# Side-chain swaps in a minibinder against a Fusarium nuclease-like protein

The target was a PD-(D/E)XK nuclease-like domain-containing protein from the Fusarium solani species complex.

Target sequence: MLSLRSDSPSLQVPRRAVHLVDFCLFICPKCGSPEEQAIEAICHTRSGQSINHTDLGNFCKHPIALSIETKRPGEQGDNATLQMGTWHSAQWRSLRRRRAIEFLPGLIVQGHVWQFVASILDESGKSLLLETAPLGRTDTEIGVYSLVVALLRLSRWIMEEYWPAFVEDMLVI

Starting binder: MKIEFNTKFSKEEAKELAEFFKRIGLPEGYVNENGELVLPEDLTAEKAMMVIFFIAEIMRRRQ

Predicted structure:
């Protein structure tokens, strides 16, 4: 396990944290559902036995819906978008590209600033990271309000748009 | 929904989390004796997002 993901022990992070996002939000299919069974069938066809682009821990049977990077103030901002782009590129490769899924979302949080990012798959199959969009800030009341509203809208999009698109693209039910 | 993250929480942070969980209707959430956050497996998407929001704020304050 450890040797498969790292040629160097330069980081002291958990088994999935090397070059990983800090948080993932996963969709949990209902126990016994056709979706759960279809996901397990796909896992059995894969060498990593995972529905995702990573095979560690409890992530294998729960599709990733949203990935979040947090960065300390003063950390190089370009590195956060590069890491998300690399992460999304791997995530796109784990998906069946039948085009119901229009984009993969991500959040980048640095200091008080929250930004939305998204990646798309172009016609040639390349992953493209779109320009970031501000969601809000946690250091003003208006900023917090905007952020909470945006996060709640994103949660609805995940369940109402992303999940059905994932089912259409990935699962045969 | 399920959330995975890579951090442990202090006793002071556990108190903040407990108050937050009550406010968002998630009294089952807690920090165990090893400093690990324990959440129900079947979170609504809205509650999961609010947990992410608060955890990110805790991590910001550590800096």
């Amino acid at each position: 396990m450890l040797s498969l993901r790292s040629d160097s022990p330069s980081l002291q992070v958990p088994r999935r944290a090397v070059h990983l996002v800090d948080f993932c939000l996963f969709i949990c299919p209902k126990c016994g559902s056709p979706e759960e069974q279809a996901i397990e069938a796909i896992c059995h066809t894969r060498s990593g036995q995972s529905i995702n682009h990573t095979d560690l821990g409890n992530f294998c049977k729960h599709p990733i819906a949203l990935s979040i990077e947090t960065k300390r103030p003063g950390e190089q901002g370009d590195n956060a978008t590069l890491q998300m782009g690399t992460w999304h590129s791997a995530q796109w490769r784990s998906l069946r590209r039948r085009r119901a899924i229009e984009f993969l979302p991500g959040l980048i949080v640095q200091g008080h600033v929250w930004q939305f990012v998204a990646s798309i798959l172009d016609e040639s199959g390349k992953s493209l990271l779109l320009e970031t969009a501000p969601l809000g800030r946690t250091d003003t009341e208006i900023g917090v309000y905007s952020l909470v509203v945006a996060l709640l809208r994103l949660s609805r999009w995940i369940m109402e748009e992303y999940w059905p698109a994932f089912v259409e693209d990935m699962l045969v039910i | 929904m399920k959330i995975e993250f890579n951090t442990k929480f202090s006793k002071e942070e556990a108190k903040e989390l407990a108050e937050f969980f009550k406010r968002i209707g998630l009294p089952e959430g807690y920090v165990n004796e090893n400093g690990e956050l324990v959440l129900p497996e079947d979170l609504t998407a809205e509650k999961a997002m609010m947990v992410i929001f608060f955890i990110a704020e805790i991590m910001r304050r550590r800096q």

All structures and effects on binding were computational predictions, and none was measured.

## Round 1: I3M

I3M was predicted to weaken affinity greatly relative to the reference, the best design so far and here the starting binder. I3, in the binder's first strand, had only grazed target C24 and L25. With methionine, no reliable binding pose emerged, a loss that such light contacts did not explain.

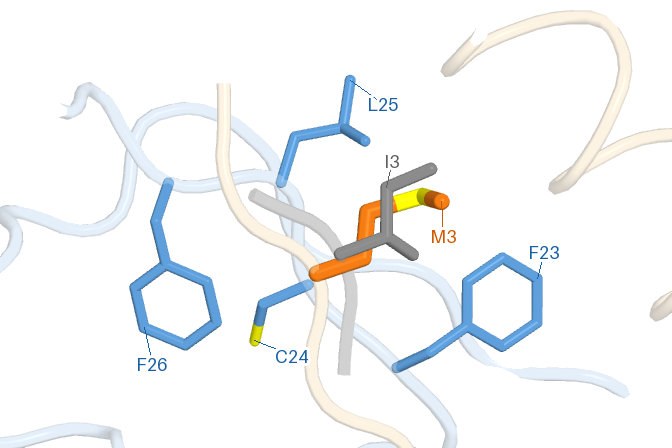
I3M is shown near target C24 and L25, with the old side chain gray, the new one orange and target residues blue. Here and below, any dashes link polar atoms that lie close in one sampled model; the text goes by what most predictions agree on, which may be fewer bonds.

## Round 2: E46M

With E46M, the binder likely ranked far below the reference. E46, in its second helix, had rested against target L152. Methionine might seem a natural partner for leucine, but it removed a negative charge, and the variant could not be placed confidently on the target.

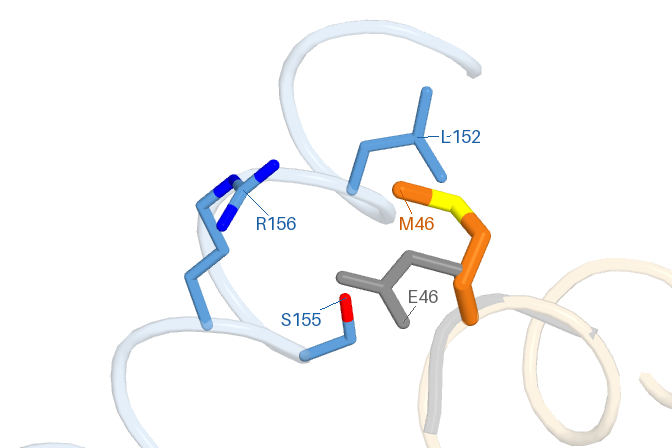
E46M, overlaid on the earlier pose, is shown with target L152, S155 and R156.

## Round 3: N6S

The computed consequence of N6S for complex formation was a loss. The binder's loop residue N6 had brushed target P14 and A17, whereas the shorter serine made no consistent contact. Those slight contacts offered only a weak explanation.

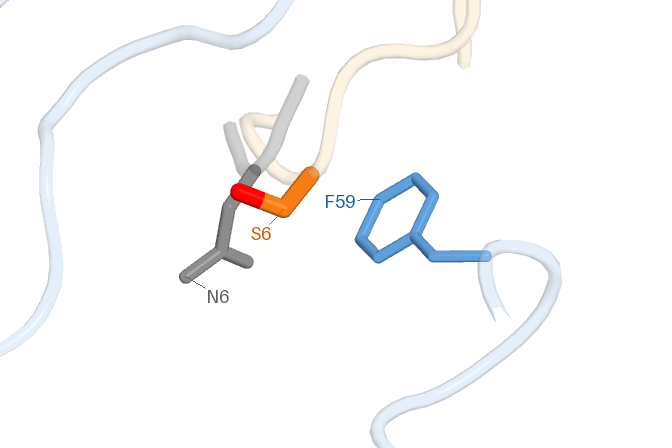
N6S is shown with target F59, with the old binder overlaid on the new pose.

## Round 4: E57L and Q63R

According to the prediction, the E57L/Q63R variant bound far worse than the reference. E57, in the binder's second helix, had hydrogen-bonded to target T138, and the terminal Q63 had lain against target R72 and P73. No credible pose remained. Leucine cannot form that side-chain bond, and arginine may have repelled R72, but the two effects were not separated.

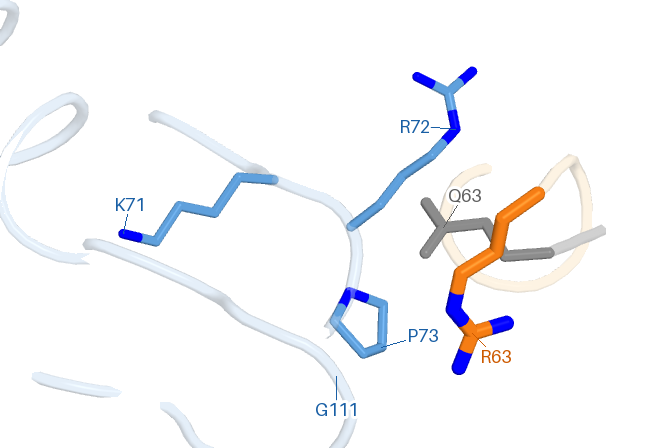
Q63R is shown with target K71, R72, P73 and G111.

## Round 5: M49Y and E57M

Modelling placed M49Y with E57M far below the reference. M49, in the binder's second helix, had nestled among target L66, L151, L154 and S155. The variant's position on the target was uncertain. Tyrosine may have fitted this largely nonpolar site poorly, while methionine gave up the E57 bond to target T138, so either swap could have been responsible.

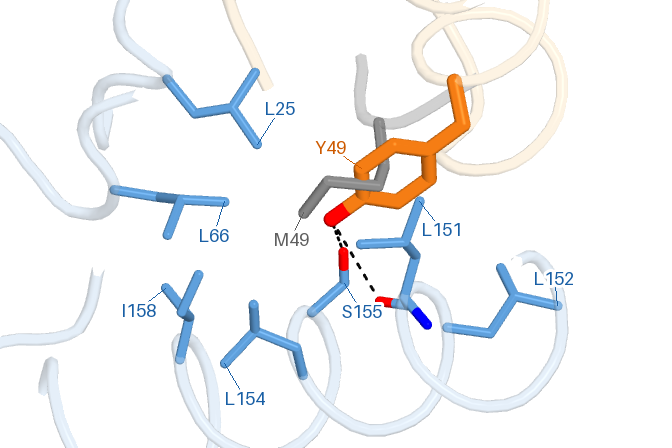
M49Y is shown with target L66, L151, L154, S155 and neighbors.

## Round 6: I3K and Q63R

I3K with Q63R was expected to loosen the binder's hold sharply. No dependable pose replaced the light contacts of I3 with target C24 and L25, or those of Q63 with target R72 and P73. Both swaps added positive charge, one beside nonpolar residues and one beside an arginine, and either may have been unfavorable.

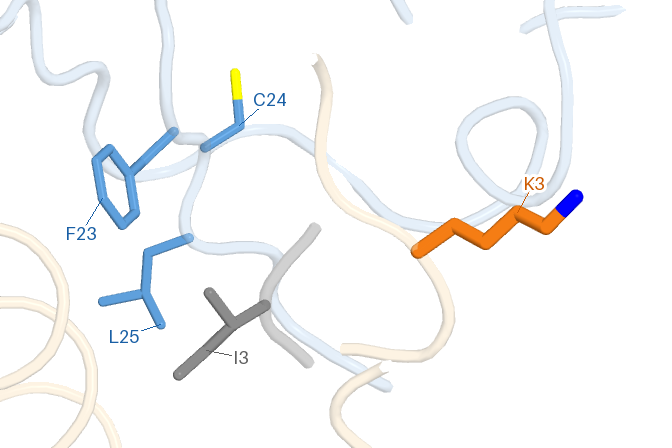
I3K, overlaid on the earlier pose, is shown with target F23, C24 and L25.

## Round 7: E4Y

E4Y was predicted to improve affinity greatly. E4, in the binder's first strand, had formed a backbone hydrogen bond with target C24 and packed against target F26 and F59. Tyrosine kept all of these and also reached target L56 and G57. Its ring probably covered this aromatic, nonpolar patch better than a charged carboxylate could. The variant became the reference.

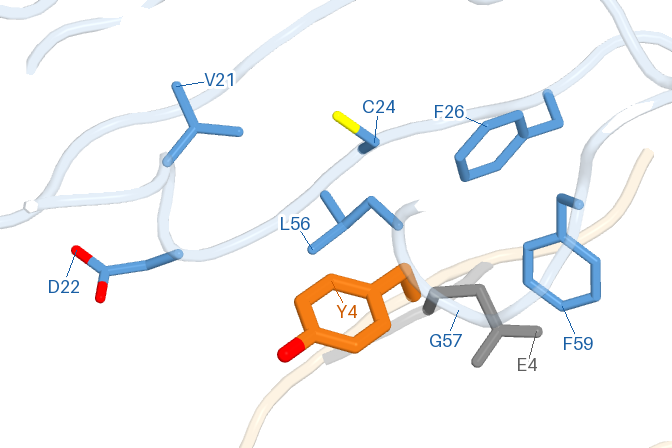
E4Y is shown with target C24, F26, L56, G57 and F59.

## Round 8: E46S

With E46S, the binder likely ranked below the new reference. Glutamate had packed against target L152, whereas serine only skimmed target L152 and S155. Both shortening and neutralizing the side chain lost ground, so the glutamate's charge may have mattered along with its reach.

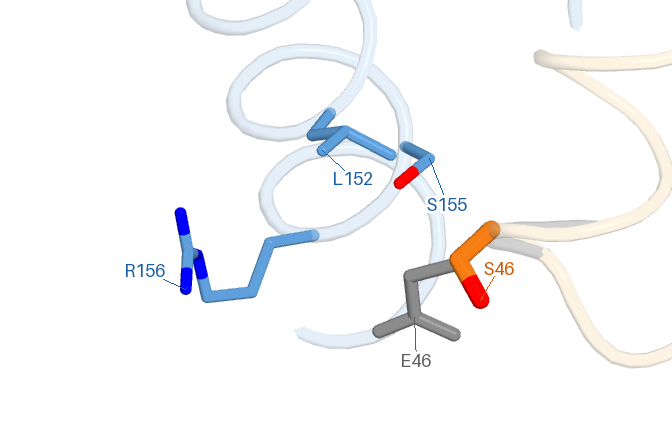
E46S is shown with target L152, S155 and R156.

## Round 9: F5V and I52V

For F5V with I52V, the computed effect on complex formation was a gain. In the binder's first strand, V5 retained the contact of F5 with target F23. In its second helix, V52 kept target F23 and L25 but no longer reached I68. Smaller side chains may have let strand and helix settle more comfortably around F23, though neither swap could be credited alone. Both joined Y4 in the reference.

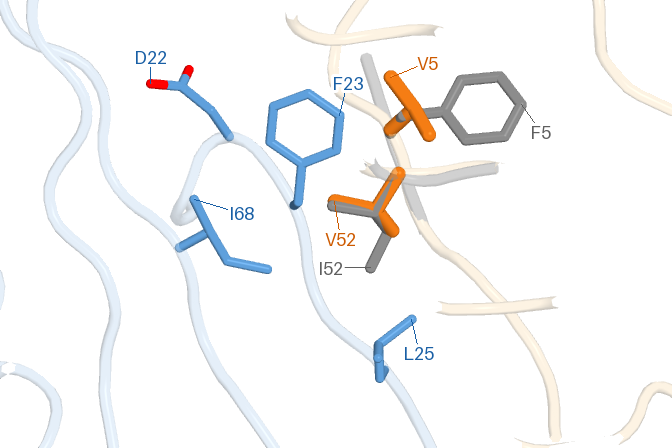
F5V and I52V are shown with target D22, F23, L25 and I68.

## Round 10: E46M

According to the prediction, E46M on this updated background bound worse than the reference. Methionine preserved the contact with target L152, and binder K2 gained a hydrogen bond to the backbone of target N58. However, binder M50 lost target V148 and L152, and binder M1 lost target I27. Touching L152 was apparently not enough to replace glutamate.

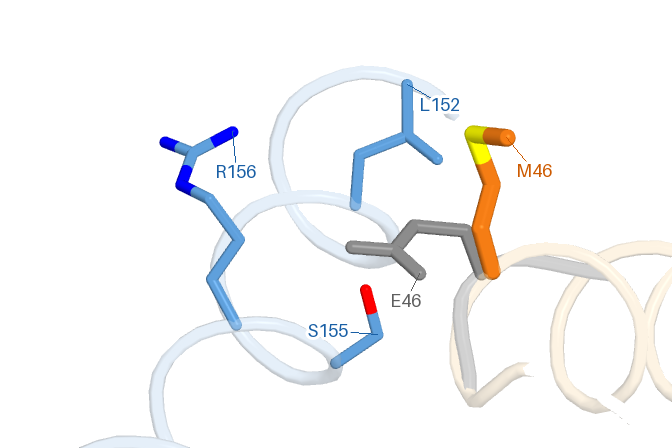
E46M is shown with target L152, S155 and R156.

## Round 11: I3K and R60K

Modelling put I3K with R60K far below the reference. Binder I3 had packed against target L25, while R60, in the second helix, had contacted target G111 and hydrogen-bonded to H112. The variant had no trustworthy pose. Lysine keeps arginine's charge but not its hydrogen-bonding geometry; even so, the charge introduced at position 3 could equally have caused the drop.

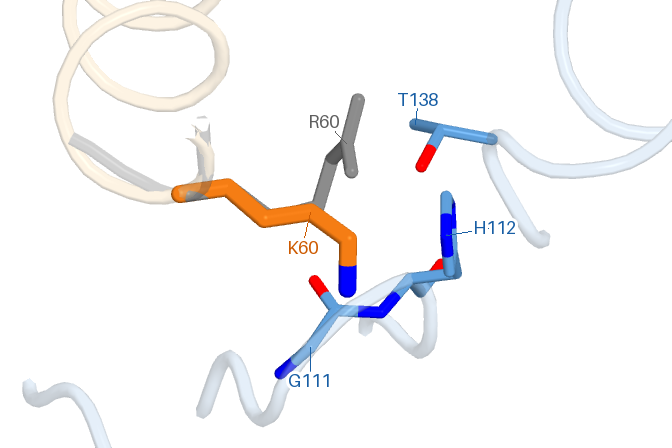
R60K, overlaid on the earlier pose, is shown with target G111, H112 and T138.

## Round 12: M49F

M49F was expected to loosen the binder's hold. Methionine had reached target L25, L66, L151, L154 and S155, while phenylalanine kept only the first three. Binder A45 also lost target S155 and M159, although some contacts formed elsewhere. A rigid ring probably followed this pocket less well than a flexible chain.

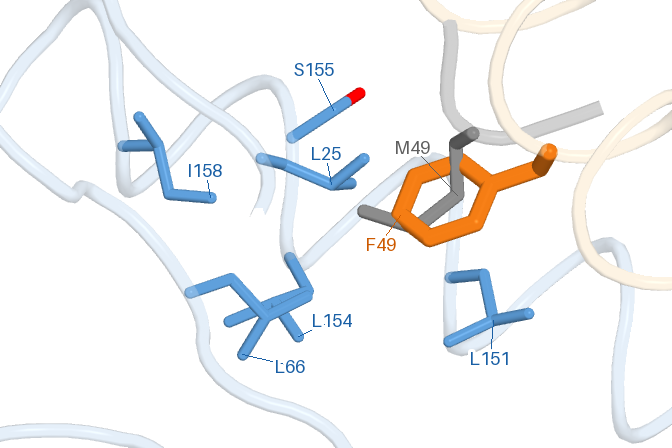
M49F is shown with target L25, L66, L151, L154 and S155.

## Round 13: E46Y

E46Y was predicted to weaken affinity greatly. Tyrosine still lay against target L152, and binder V52 gained target I68, but binder M50 and M1 lost the same contacts as in round 10. Small, flexible and aromatic replacements had all removed the negative charge. That charge may have complemented nearby target R156, although no direct contact was seen.

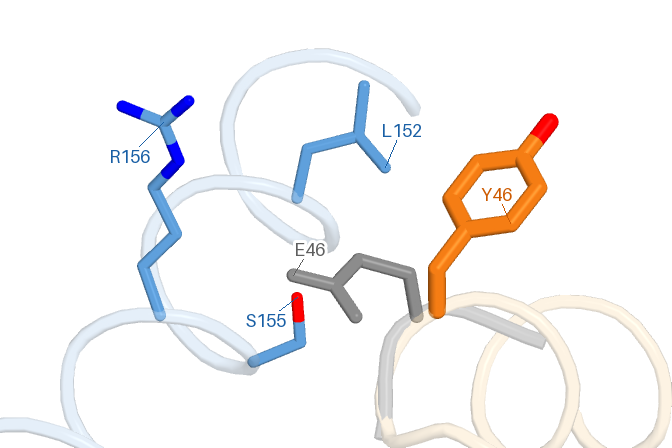
E46Y is shown with target L152, S155 and R156.

## Round 14: I3L and M49T

With I3L and M49T, the binder likely ranked far below the reference. Leucine maintained the contact with target L25, but threonine retained only target L151 from the methionine's pocket, and binder A45 and M50 also lost contacts. The short, polar side chain probably left the pocket underfilled, though this round alone could not apportion the loss.

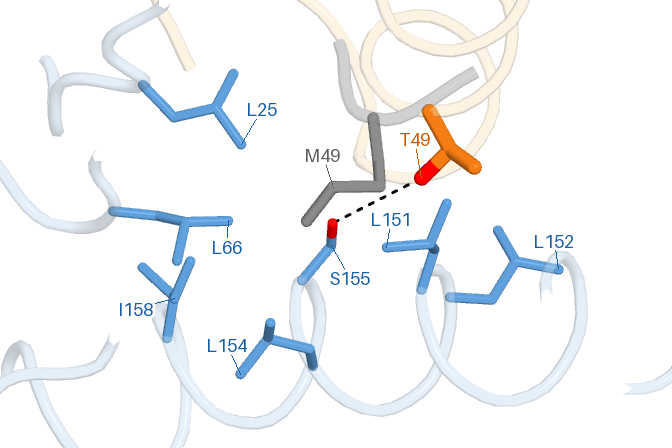
M49T is shown with target L66, L151, L154, S155 and neighbors.

## Round 15: I3L

I3L alone made essentially no computed difference to complex formation, and the reference kept I3. Leucine held on to target L25 and added target F23. Position 3 thus appeared to accept either branched hydrophobic residue, pointing to M49T as the main liability in round 14.

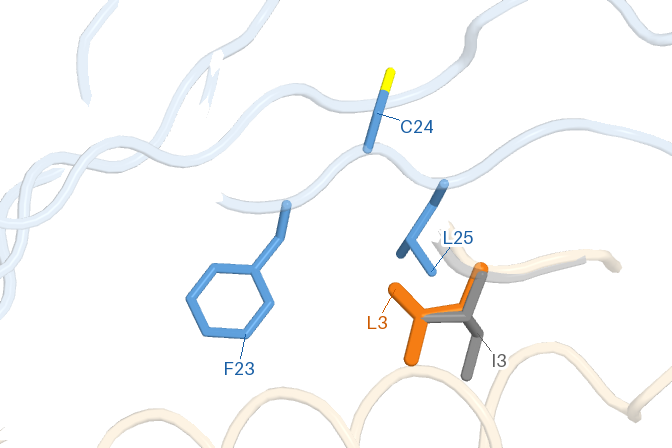
I3L is shown with target F23, C24 and L25.

## Round 16: V5N and N6F

According to the prediction, the V5N/N6F variant bound far worse than the reference. Binder N5 still contacted target F23. Binder F6 kept the backbone hydrogen bond that N6 made with target D22 and spread across target L20, V21, F23, C24, L56 and W87, while binder M49 lost target L25. More contacts at position 6 did not mean better predicted binding. A polar amide against F23 or crowding by the new ring could have been responsible.

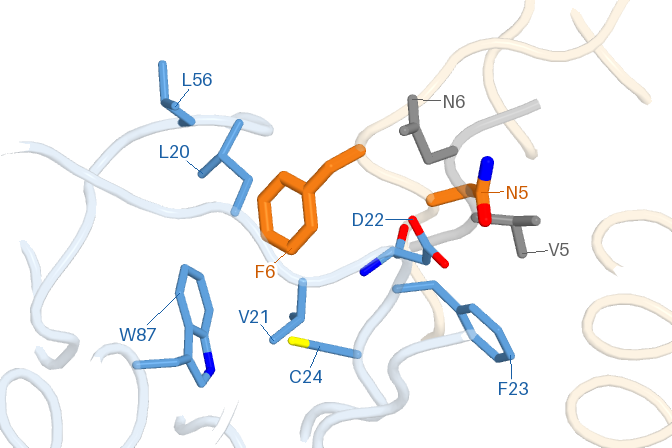
V5N and N6F are shown with target L20, V21, D22, F23, C24, L56 and W87.

## Final design and target preferences

The best design came from round 9 and carried E4Y, F5V and I52V. It had a confidently modelled interface and was predicted to bind far better than the starting binder.

Final binder: MKIYVNTKFSKEEAKELAEFFKRIGLPEGYVNENGELVLPEDLTAEKAMMVVFFIAEIMRRRQ

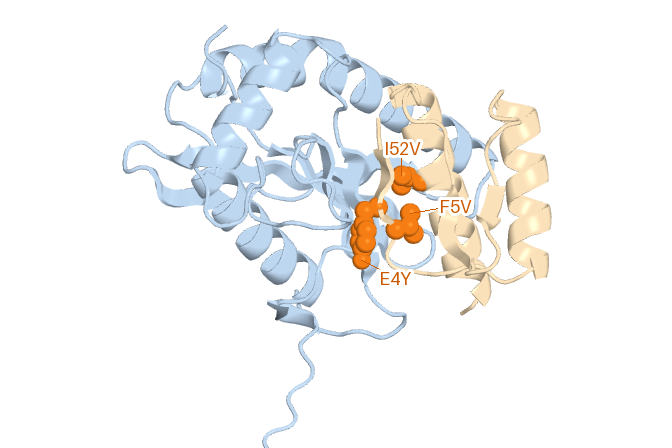
The final complex is shown with the target pale blue, the binder pale orange and the swapped side chains as orange spheres.

The predictions favored a binder strand paired along the target's, with binder K2, Y4 and N6 forming backbone hydrogen bonds to target F26, C24 and D22. They favored an aromatic residue at position 4 over target F26, L56 and G57, isoleucine or leucine at position 3, and valines together at positions 5 and 52 against target F23.

In the binder's second helix, they favored flexible methionine at position 49 in the leucine-rich pocket and glutamate at position 46. M50 and F53 supplied further nonpolar packing but were never varied. E57 and R60 hydrogen-bonded to target T138 and H112, and were changed only in paired swaps.

The predictions argued against replacing E46 with a neutral residue, putting a ring or a short polar residue at position 49, and using methionine at position 3 or serine at position 6. Lysine at position 3, arginine at position 63 and the V5N/N6F combination were also disfavored, though only on the evidence of paired swaps.